Changing a nanobody at the surface of a phage tail fibre protein

The target was a phage tail fibre protein N-terminal domain-containing protein, with this sequence: MSVEKNKNVIITKKAREKLVKARAGAIQLPKIAGMAFGNGGVEADGTVKPPIDTQNGLTNELFRKEVDGYSFPADTTCRYECTLAENELVGEEISEIGLYDEEGDIVCIKTFMRKGKDDDVEQTYTLDDIF

The binder, a nanobody, started as: QVQLVESGGGLVQAGGSLRLSCAASGSIFRINIMGWYRQAPGKQREVVATSNIYGDTNYADSVKGRFTISRDNDKNTVDLQMNNLKPEDTADYYCRALVLSRSKSWGYYWGQGTQVTVSS

Co-folded model of the target and the binder:
């Protein structure tokens, strides 16, 4: 698995387990189904918390929904897009997102500085699955 | 569909203990996350503790070391052992689960809540 180093982005241990099993033919690799959103990506002082290598989920998942779609901006990159509607996560301070597969397991996680969600806007998030 | 039923709430003196239980039933294929949330009067609902299907747990800072979440995947139950209770733990406690239904859709489900009152 080839991922550009970013301390605030990881491939989860569960995802790596599924990848090695699928390559061996022991399972079929579940498709990416959606994106999960949380507010546990920062410390109390606002400092972004890098996810740890053994993490299998968001620190505090608030919401999840199916992705709007995907695209291939590069040969080994699949970009997933998910838009929070005006009425979703209103009043929350989002600081972590992840992709989840059809089994509901988080496969990758990105943490970032808090982004507030107001009731009069949509917010679109992307997360790249890079090999 | 899917229902969550909580039990175990009540009145307890500060320093005491309570054990909450939640059972999930209905058209369930898989439950990935079960957890406990609480809402005190006039406050927003907050996460207390969660457990995923693999046994990973997370706790709010305010309850670490006092509360223990445990989960039985065979019975689709989750318990919250609450020790050394404080008046600020007074709240309605809600069970929440992330469920894949037999129709292959994910959803969050909530119980109706159980009241915990801690007197000083």
């Amino acid at each position: 698995m080839s991922v550009e180093k970013n301390k605030n982005v990881i491939i989860t241990k569960k995802a790596r387990e599924k990848l090695v099993k699928a390559r061996a033919g022991a399972i079929q690799l579940p498709k990416i189904a959606g994106m999960a959103f949380g507010n546990g990506g920062v410390e109390a002082d606002g400092t972004v918390k890098p996810p740890i290598d053994t993490q299998n989920g968001l620190t505090n998942e608030l919401f999840r929904k199916e992705v709007d779609g995907y695209s291939f901006p590069a040969d080994t990159t699949c970009r997933y897009e998910c838009t929070l509607a005006e009425n979703e996560l209103v009043g929350e301070e989002i600081s972590e997102i992840g992709l989840y597969d059809e089994e509901g397991d988080i496969v990758c996680i990105k943490t970032f500085m808090r982004k507030g969600k107001d009731d009069d806007v949509e917010q679109t998030y992307t997360l790249d699955d890079i090999f | 569909q899917v229902q969550l039923v909580e039990s175990g709430g009540g009145l307890v003196q500060a320093g005491g203990s309570l054990r909450l239980s939640c059972a999930a039933s209905g058209s369930i294929f898989r439950i990935n996350i079960m957890g406990w949330y609480r809402q005190a009067p006039g406050k927003q609902r907050e996460v207390v503790a969660t457990s995923n299907i693999y046994g990973d747990t997370n706790y709010a800072d305010s309850v670490k070391g006092r509360f223990t979440i445990s989960r039985d995947n065979d019975k689709n139950t989750v318990d919250l052992q609450m020790n050394n209770l404080k008046p600020e733990d007074t709240a309605d406690y809600y069970c929440r689960a992330l469920v894949l239904s037999r129709s292959k859709s994910w959803g969050y489900y909530w119980g109706q809540g159980t009241q915990v009152t801690v007197s000083s």

The site on the target took in a loop from Thr54 to Glu61, the strand residues Leu62 to Arg64, a second strand and acidic loop from Tyr100 to Asp105, and Lys14 on a helix. Residues are numbered sequentially along each chain, without an antibody numbering scheme. Every structure here was a prediction, and every verdict on binding was computed from those structures rather than measured. Each trial began from the best design so far, called the parent sequence.

1. Asn32His in CDR1 and Leu100Tyr in CDR3 together seemed to enhance predicted affinity. The starting nanobody had no reliable placement on the target, but this variant found one. His32 lay against the target's Gly104 and hydrogen-bonded to Asp105, a natural partner for a ring that can donate a hydrogen bond. The binder's new Tyr100 made no lasting contact. That pointed toward the histidine, although neither change was tested alone. Both were carried forward.

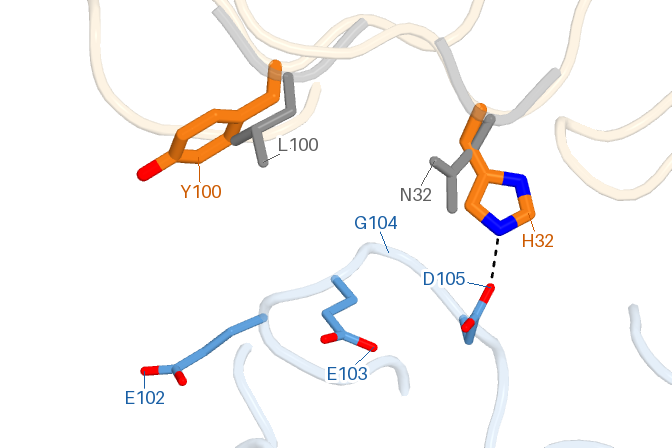
Asn32His and Leu100Tyr near target residues Glu102 to Asp105, with old side chains in gray, new ones in orange and the target's residues in blue. Each close-up shows one of several predicted models, with close polar atoms joined by dashes; the text counts only contacts that most of the models share.

2. Relative to the parent sequence, Ile33Leu, Tyr54Arg and Tyr108Val seemed to strongly disfavor complex formation in the model. No dependable pose remained. Ile33 had only grazed the target's Glu61, but Tyr54 in CDR2 had rested against Lys14 and Asp105, hydrogen-bonding to the latter, while Tyr108 in CDR3 had bonded to Glu61 and leaned on Phe63. Arginine might suit an aspartate, but could also repel the nearby lysine, and valine offered neither ring nor hydroxyl.

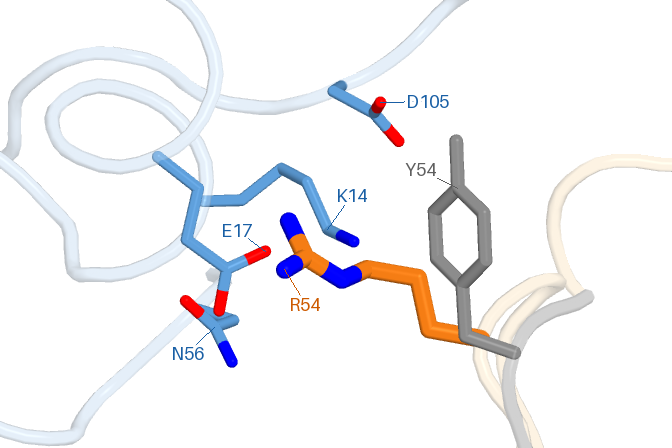
Tyr54Arg laid onto the parent's pose, with target Lys14, Glu17, Asn56 and Asp105.

3. Once Arg30Ile and Leu98Tyr were introduced, the nanobody became a much weaker predicted binder. Arg30 in CDR1 had hydrogen-bonded to the backbone of the target's Glu103, which an isoleucine side chain cannot do. Leu98 in CDR3 had nestled against the target's Arg64, where a tyrosine may have been too bulky. The variant could not be placed with confidence.

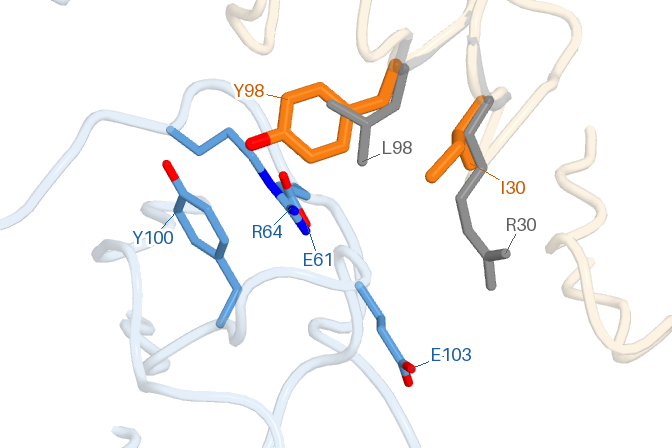
Leu98Tyr and Arg30Ile laid onto the parent's pose, with target Glu61, Arg64, Tyr100 and Glu103.

4. Carrying Asp56Ile, Asn58Gln and Leu98Asp, the nanobody was probably far weaker than the parent sequence, by prediction, and its position became uncertain. In CDR2, Asp56 had just brushed the target's Asn56, and Asn58 had bonded to the backbone of Thr59, a link that a longer amide might overshoot. Aspartate at 98 looked like a charge match for Arg64, but gave up leucine's nonpolar surface.

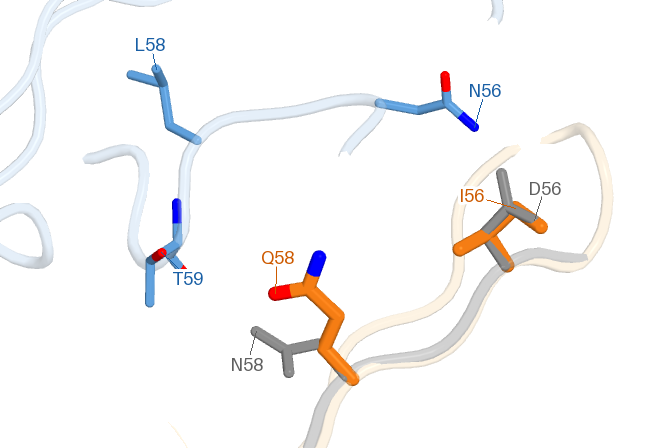
Asn58Gln and Asp56Ile laid onto the parent's pose, with target Asn56, Leu58 and Thr59.

5. The binder bearing Leu98Phe and Tyr108Arg was predicted to engage the target far less tightly than the parent sequence did. It had no settled pose. Phenylalanine kept position 98 hydrophobic but changed the shape presented to the target's Arg64. Arginine at 108 could in principle pair with Glu61, but it removed the ring that had met Phe63 and added positive charge near Arg64.

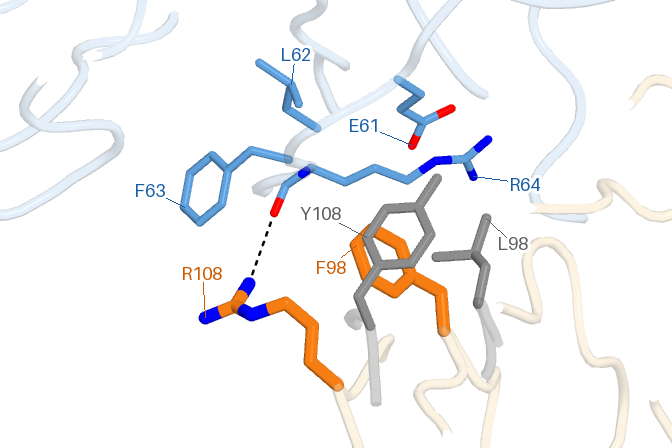
Tyr108Arg and Leu98Phe beside target Glu61, Leu62, Phe63 and Arg64.

6. For Leu98Asp with Lys104Ile, the computed verdict was a badly impaired binder. The model again lost track of the complex. The binder's Lys104 had held no stable contact, so suspicion fell on removing Leu98 from the target's Arg64. An effect of isoleucine on the shape of CDR3 could not be excluded.

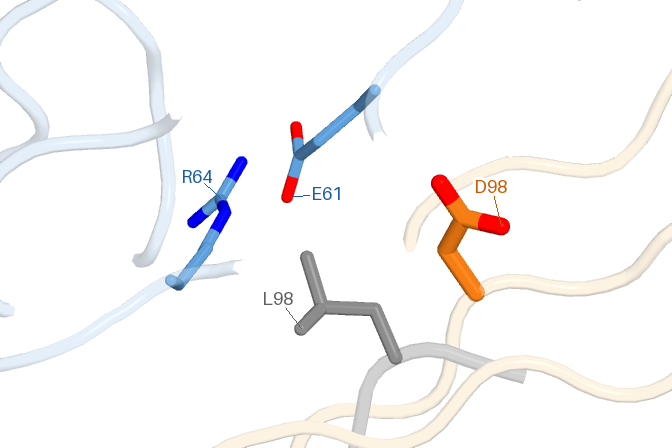
Leu98Asp beside target Glu61 and Arg64.

7. Tyr54Asp, Asp56Tyr and Tyr108Met seemed to diminish predicted affinity. The drop was clear, though milder than in the preceding trials, and the pose was unreliable. Aspartate at 54 put a negative charge where a hydroxyl had bonded to the target's Asp105, and methionine could not reproduce Tyr108's bond to Glu61. A ring at the lightly engaged position 56 did not compensate. The contacts did not explain the smaller penalty.

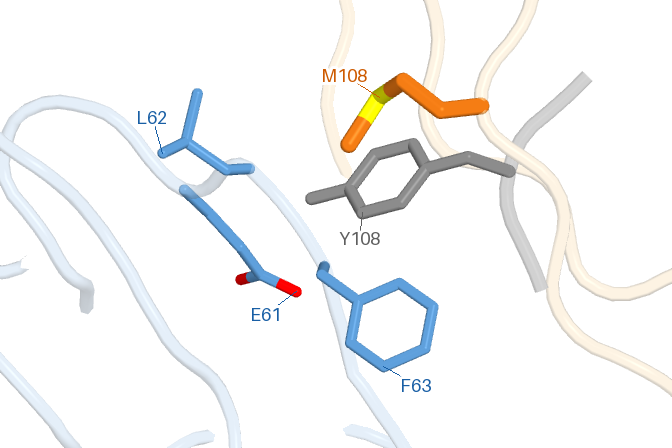
Tyr108Met beside target Glu61, Leu62 and Phe63.

8. Against the parent sequence, His32Lys and Arg96Lys appeared to make the modelled complex far less favorable. No credible placement survived. His32 had fitted against the target's Gly104 and Asp105, and Arg96 in CDR3 had hydrogen-bonded to the backbone of Glu61 and Leu62. Lysine has neither histidine's flat ring nor arginine's broad array of donors, so positive charge alone was apparently insufficient in at least one of these places.

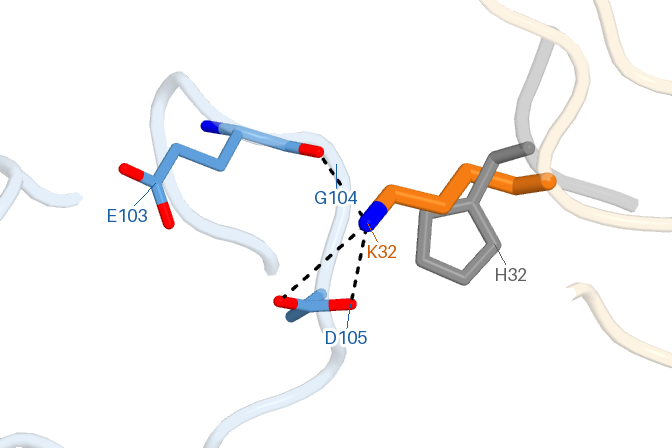
His32Lys beside target Glu103, Gly104 and Asp105.

9. With Leu98Asn, Lys104Asn and Tyr108Phe in place, the nanobody became a far weaker binder in the prediction, without a well-defined pose. Phenylalanine preserved the ring at 108 but lacked the hydroxyl that had reached the target's Glu61. Asparagine made position 98 polar beside Arg64. Either could have mattered, whereas Lys104 had no regular partner to lose.

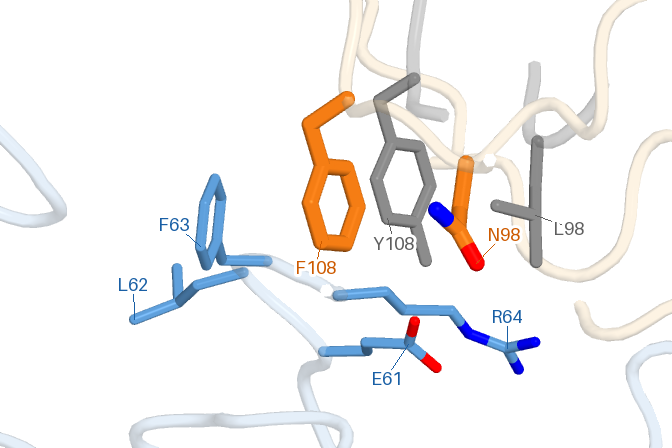
Tyr108Phe and Leu98Asn beside target Glu61, Leu62, Phe63 and Arg64.

10. Carrying Ile33Leu, Tyr54Gly and Trp106Phe, the nanobody was expected to be much weaker than the parent sequence. It could not be positioned reliably. Glycine removed the whole side chain that had spanned the target's Lys14 and Asp105. Trp106 in CDR3 had covered the target's Tyr100, Glu103 and Gly104 and bonded to the backbone of Glu102, a bond unavailable to phenylalanine's ring. Ile33 had made only slight contact.

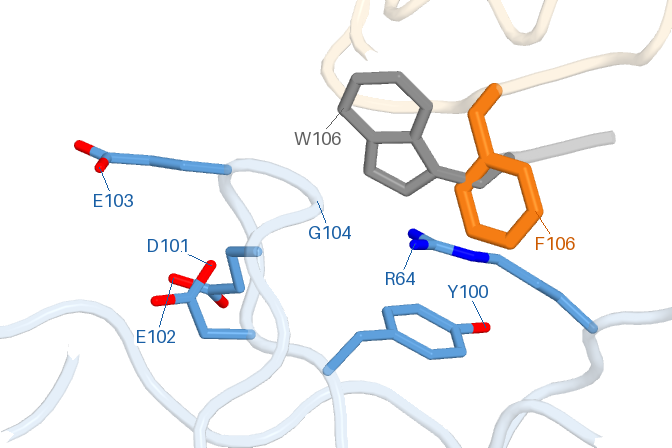
Trp106Phe beside target Arg64 and the stretch from Tyr100 to Gly104.

11. The binder bearing Asp56Glu, Ser105Lys and Trp106Phe was predicted to engage the target far more tightly than the parent sequence did. Glu56, one carbon longer than aspartate, met the target's Gln55 and Asn56 and hydrogen-bonded to the backbone of Asn56 and Gly57. Phe106 settled against the target's Arg64 and Tyr100, so phenylalanine alone was unlikely to explain trial 10. Lys105 found no steady partner, where serine had grazed Glu66. Elsewhere, His32 traded its bond to Asp105 for one to the Glu103 backbone, and the binder's Tyr37 gained a bond to Asn60. Glutamate's reach was a plausible contributor, but was not isolated. All three changes joined the parent sequence.

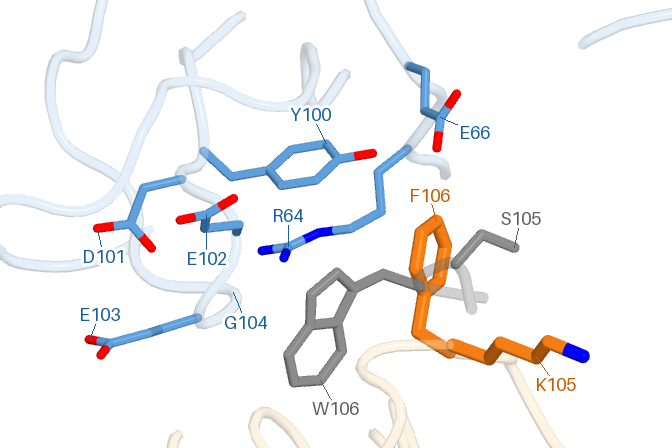
Trp106Phe and Ser105Lys beside target Arg64, Glu66 and Tyr100 to Gly104.

12. The computed verdict on Glu56Asp with Tyr108Leu was a severely impaired binder. The pose became uncertain. Shortening residue 56 presumably withdrew it from the target's backbone at Asn56 and Gly57. Leucine replaced a tyrosine that by then lay along the target from Glu61 to Arg64 and still bonded to Glu61. An earlier parent had held a pose with Asp56, which hinted that losing Tyr108 mattered too.

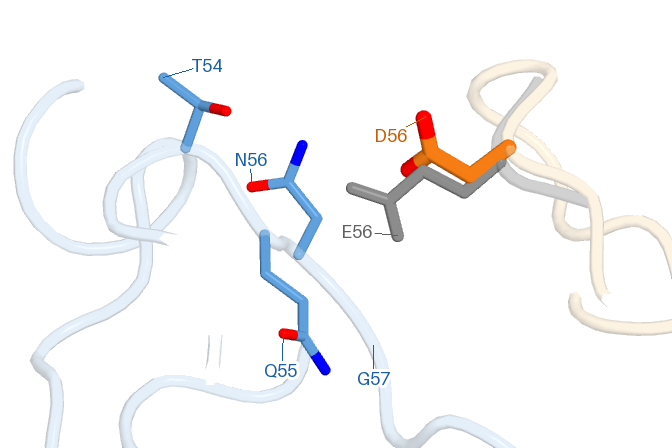
Glu56Asp laid onto the parent's pose, with target Thr54, Gln55, Asn56 and Gly57.

13. Arg30Lys, His32Ser and Tyr108Arg seemed to sharply diminish predicted affinity. The model offered no trustworthy arrangement. Arg30 had been only lightly touching the target's Glu103, making the other changes likelier causes. Serine was probably too small to match His32's contacts with Glu103, Gly104 and Asp105, and arginine again displaced the ring lying against Phe63.

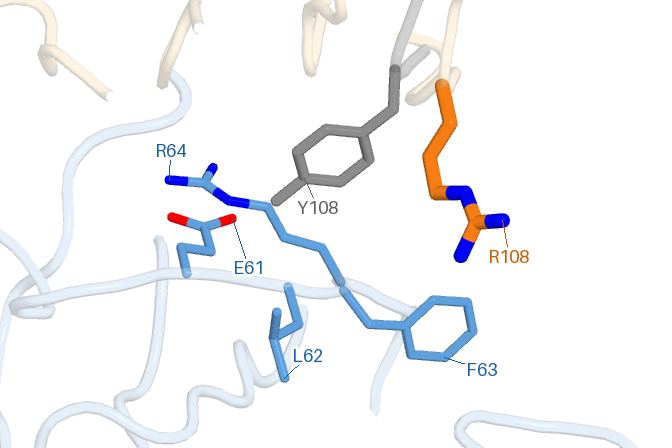
Tyr108Arg beside target Glu61, Leu62, Phe63 and Arg64.

14. Relative to the parent sequence, Asn58Asp, Phe106Pro and Tyr108Asn seemed to heavily disfavor the predicted complex. The nanobody still docked, but in a shifted position. Asp58 formed a salt bridge with the target's Lys49 while losing the backbone bond to Thr59. Pro106 kept contact with Arg64 but not with the target's Tyr100, and Asn108 held nothing consistently. His32 moved from the acidic loop to Arg64. The new salt bridge evidently did not make up for these losses.

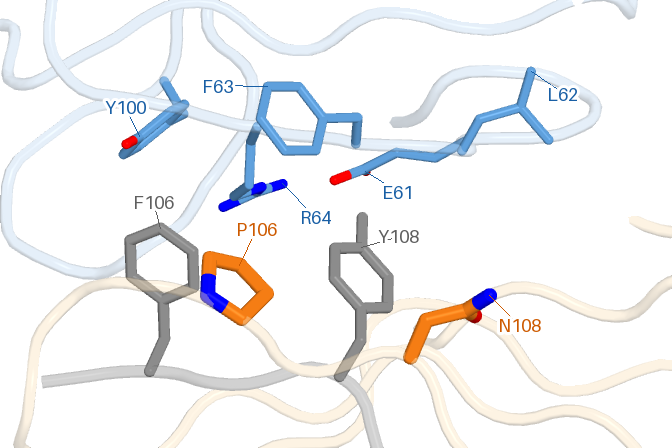
Tyr108Asn and Phe106Pro beside target Glu61 to Arg64 and Tyr100.

15. Once Arg96Tyr and Phe106Val were introduced, the nanobody became a much weaker binder in the model. Tyr96 made no sustained contact, where arginine had bonded to the target's backbone at Glu61 and Leu62. Val106 scarcely reached Arg64 and lost the target's Tyr100, suggesting it was too short. The bonds from the binder's Tyr37 to Asn60 and from its Asn58 to Thr59 also disappeared.

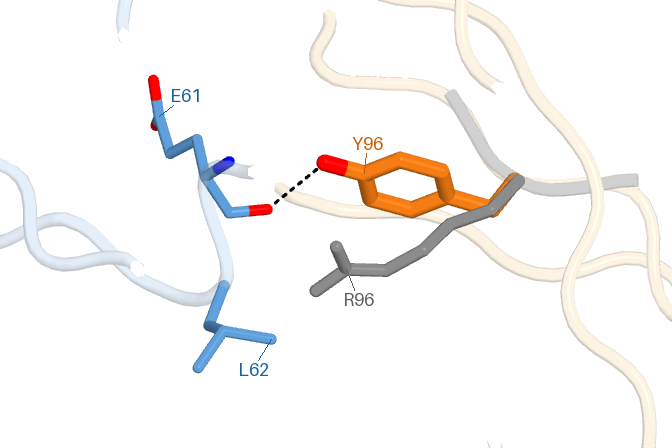
Arg96Tyr beside target Glu61 and Leu62.

16. Carrying Tyr100Leu, Ser101Thr and Phe106Gln, the nanobody was predicted to be a stronger binder than the parent sequence. Gln106 stayed against the target's Tyr100 and added hydrogen bonds to Arg64 and the Asp101 backbone, as suits an amide that both accepts and donates. The binder's Tyr100 had by then been bonding to Arg64 and touching Gly104; the restored leucine leaned on Glu103 instead. Residue 101 remained unengaged. Arg30 regained its bond to the Glu103 backbone, while Tyr37, Asn58 and Arg96 each lost a bond. The gain belonged to the three changes as a group, and all were kept.

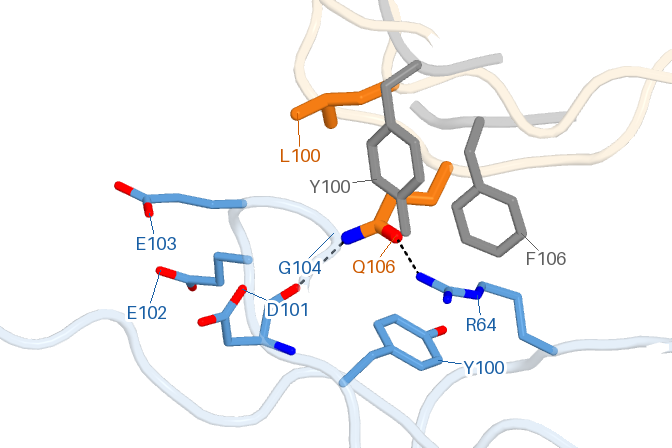
Phe106Gln and Tyr100Leu beside target Arg64 and Tyr100 to Gly104.

17. The binder bearing Glu56Gln, Leu98Glu and Gln106Asn was expected to engage the target much less tightly than the parent sequence did. It lacked a convincing pose. Glutamine kept the length at 56 but lost the charge, possibly weakening the bonds to the target's Asn56 and Gly57 backbone. Asparagine may have been too short to bridge Arg64 and Asp101, and glutamate put an acid where leucine had rested against Arg64.

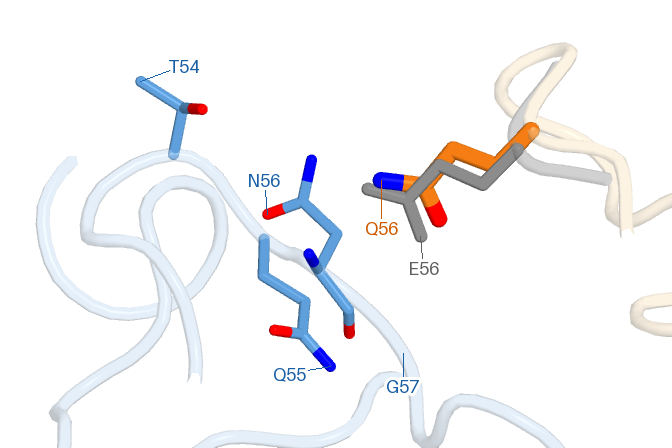
Glu56Gln laid onto the parent's pose, with target Thr54, Gln55, Asn56 and Gly57.

18. For Ile33Lys, Tyr54Asn and Asn58His, the predicted verdict was a greatly impaired binder, with no secure placement. Ile33 had sat against the target's Glu61, and Asn58 against Thr59. Lysine's possible attraction to Glu61 did not rescue the set. Asparagine at 54 probably lacked the reach to touch Lys14 and Asn56 while bonding to Asp105, as tyrosine had done.

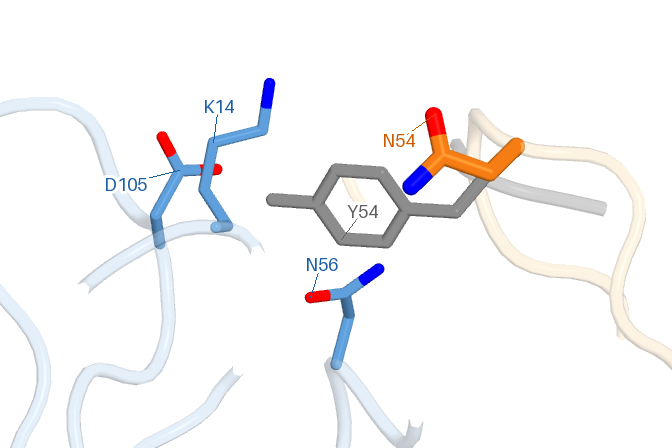
Tyr54Asn laid onto the parent's pose, with target Lys14, Asn56 and Asp105.

The best design overall came from trial 16. It had a confidently modelled interface and was predicted to bind far better than the start, from which it differed by Asn32His, Asp56Glu, Ser101Thr, Ser105Lys and Trp106Gln. Its sequence was: QVQLVESGGGLVQAGGSLRLSCAASGSIFRIHIMGWYRQAPGKQREVVATSNIYGETNYADSVKGRFTISRDNDKNTVDLQMNNLKPEDTADYYCRALVLTRSKKQGYYWGQGTQVTVSS

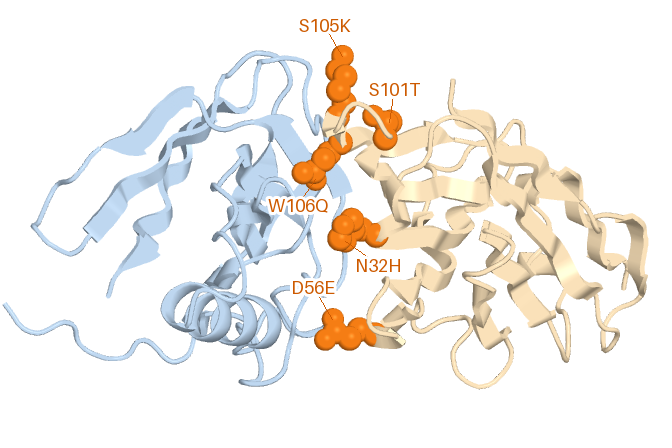
The whole final complex, with the target in pale blue, the binder in pale orange and the side chains that differ from the start as orange spheres.

On this target, the predictions favored side chains with the shape and reach to make hydrogen bonds, often to backbone. At the target's acidic loop, they favored the binder's His32 against Glu103 to Asp105, supported by Arg30 and Leu100, with Tyr54 spanning Lys14, Asn56 and Asp105. The other loop suited a long acid, Glu56, at the backbone of Asn56 and Gly57, with Asn58 beside Thr59 and Ile33 beside Glu61. Along the strands, the preferred binder residues were Arg96 at the Leu62 backbone, nonpolar Leu98 against Arg64, and Tyr108 offering its ring to Phe63 and its hydroxyl to Glu61. Position 106 did well with side chains that reached the target's Tyr100, and the best design's glutamine also bonded to Arg64 and Asp101.

The predictions argued against replacing the binder's Tyr54, Leu98 or Tyr108, since every variant that did so fared worse. They also discouraged short side chains at 106, and giving up a well-fitted contact for an apparent charge match. Because changes always came in groups, these preferences remain inferences about individual positions.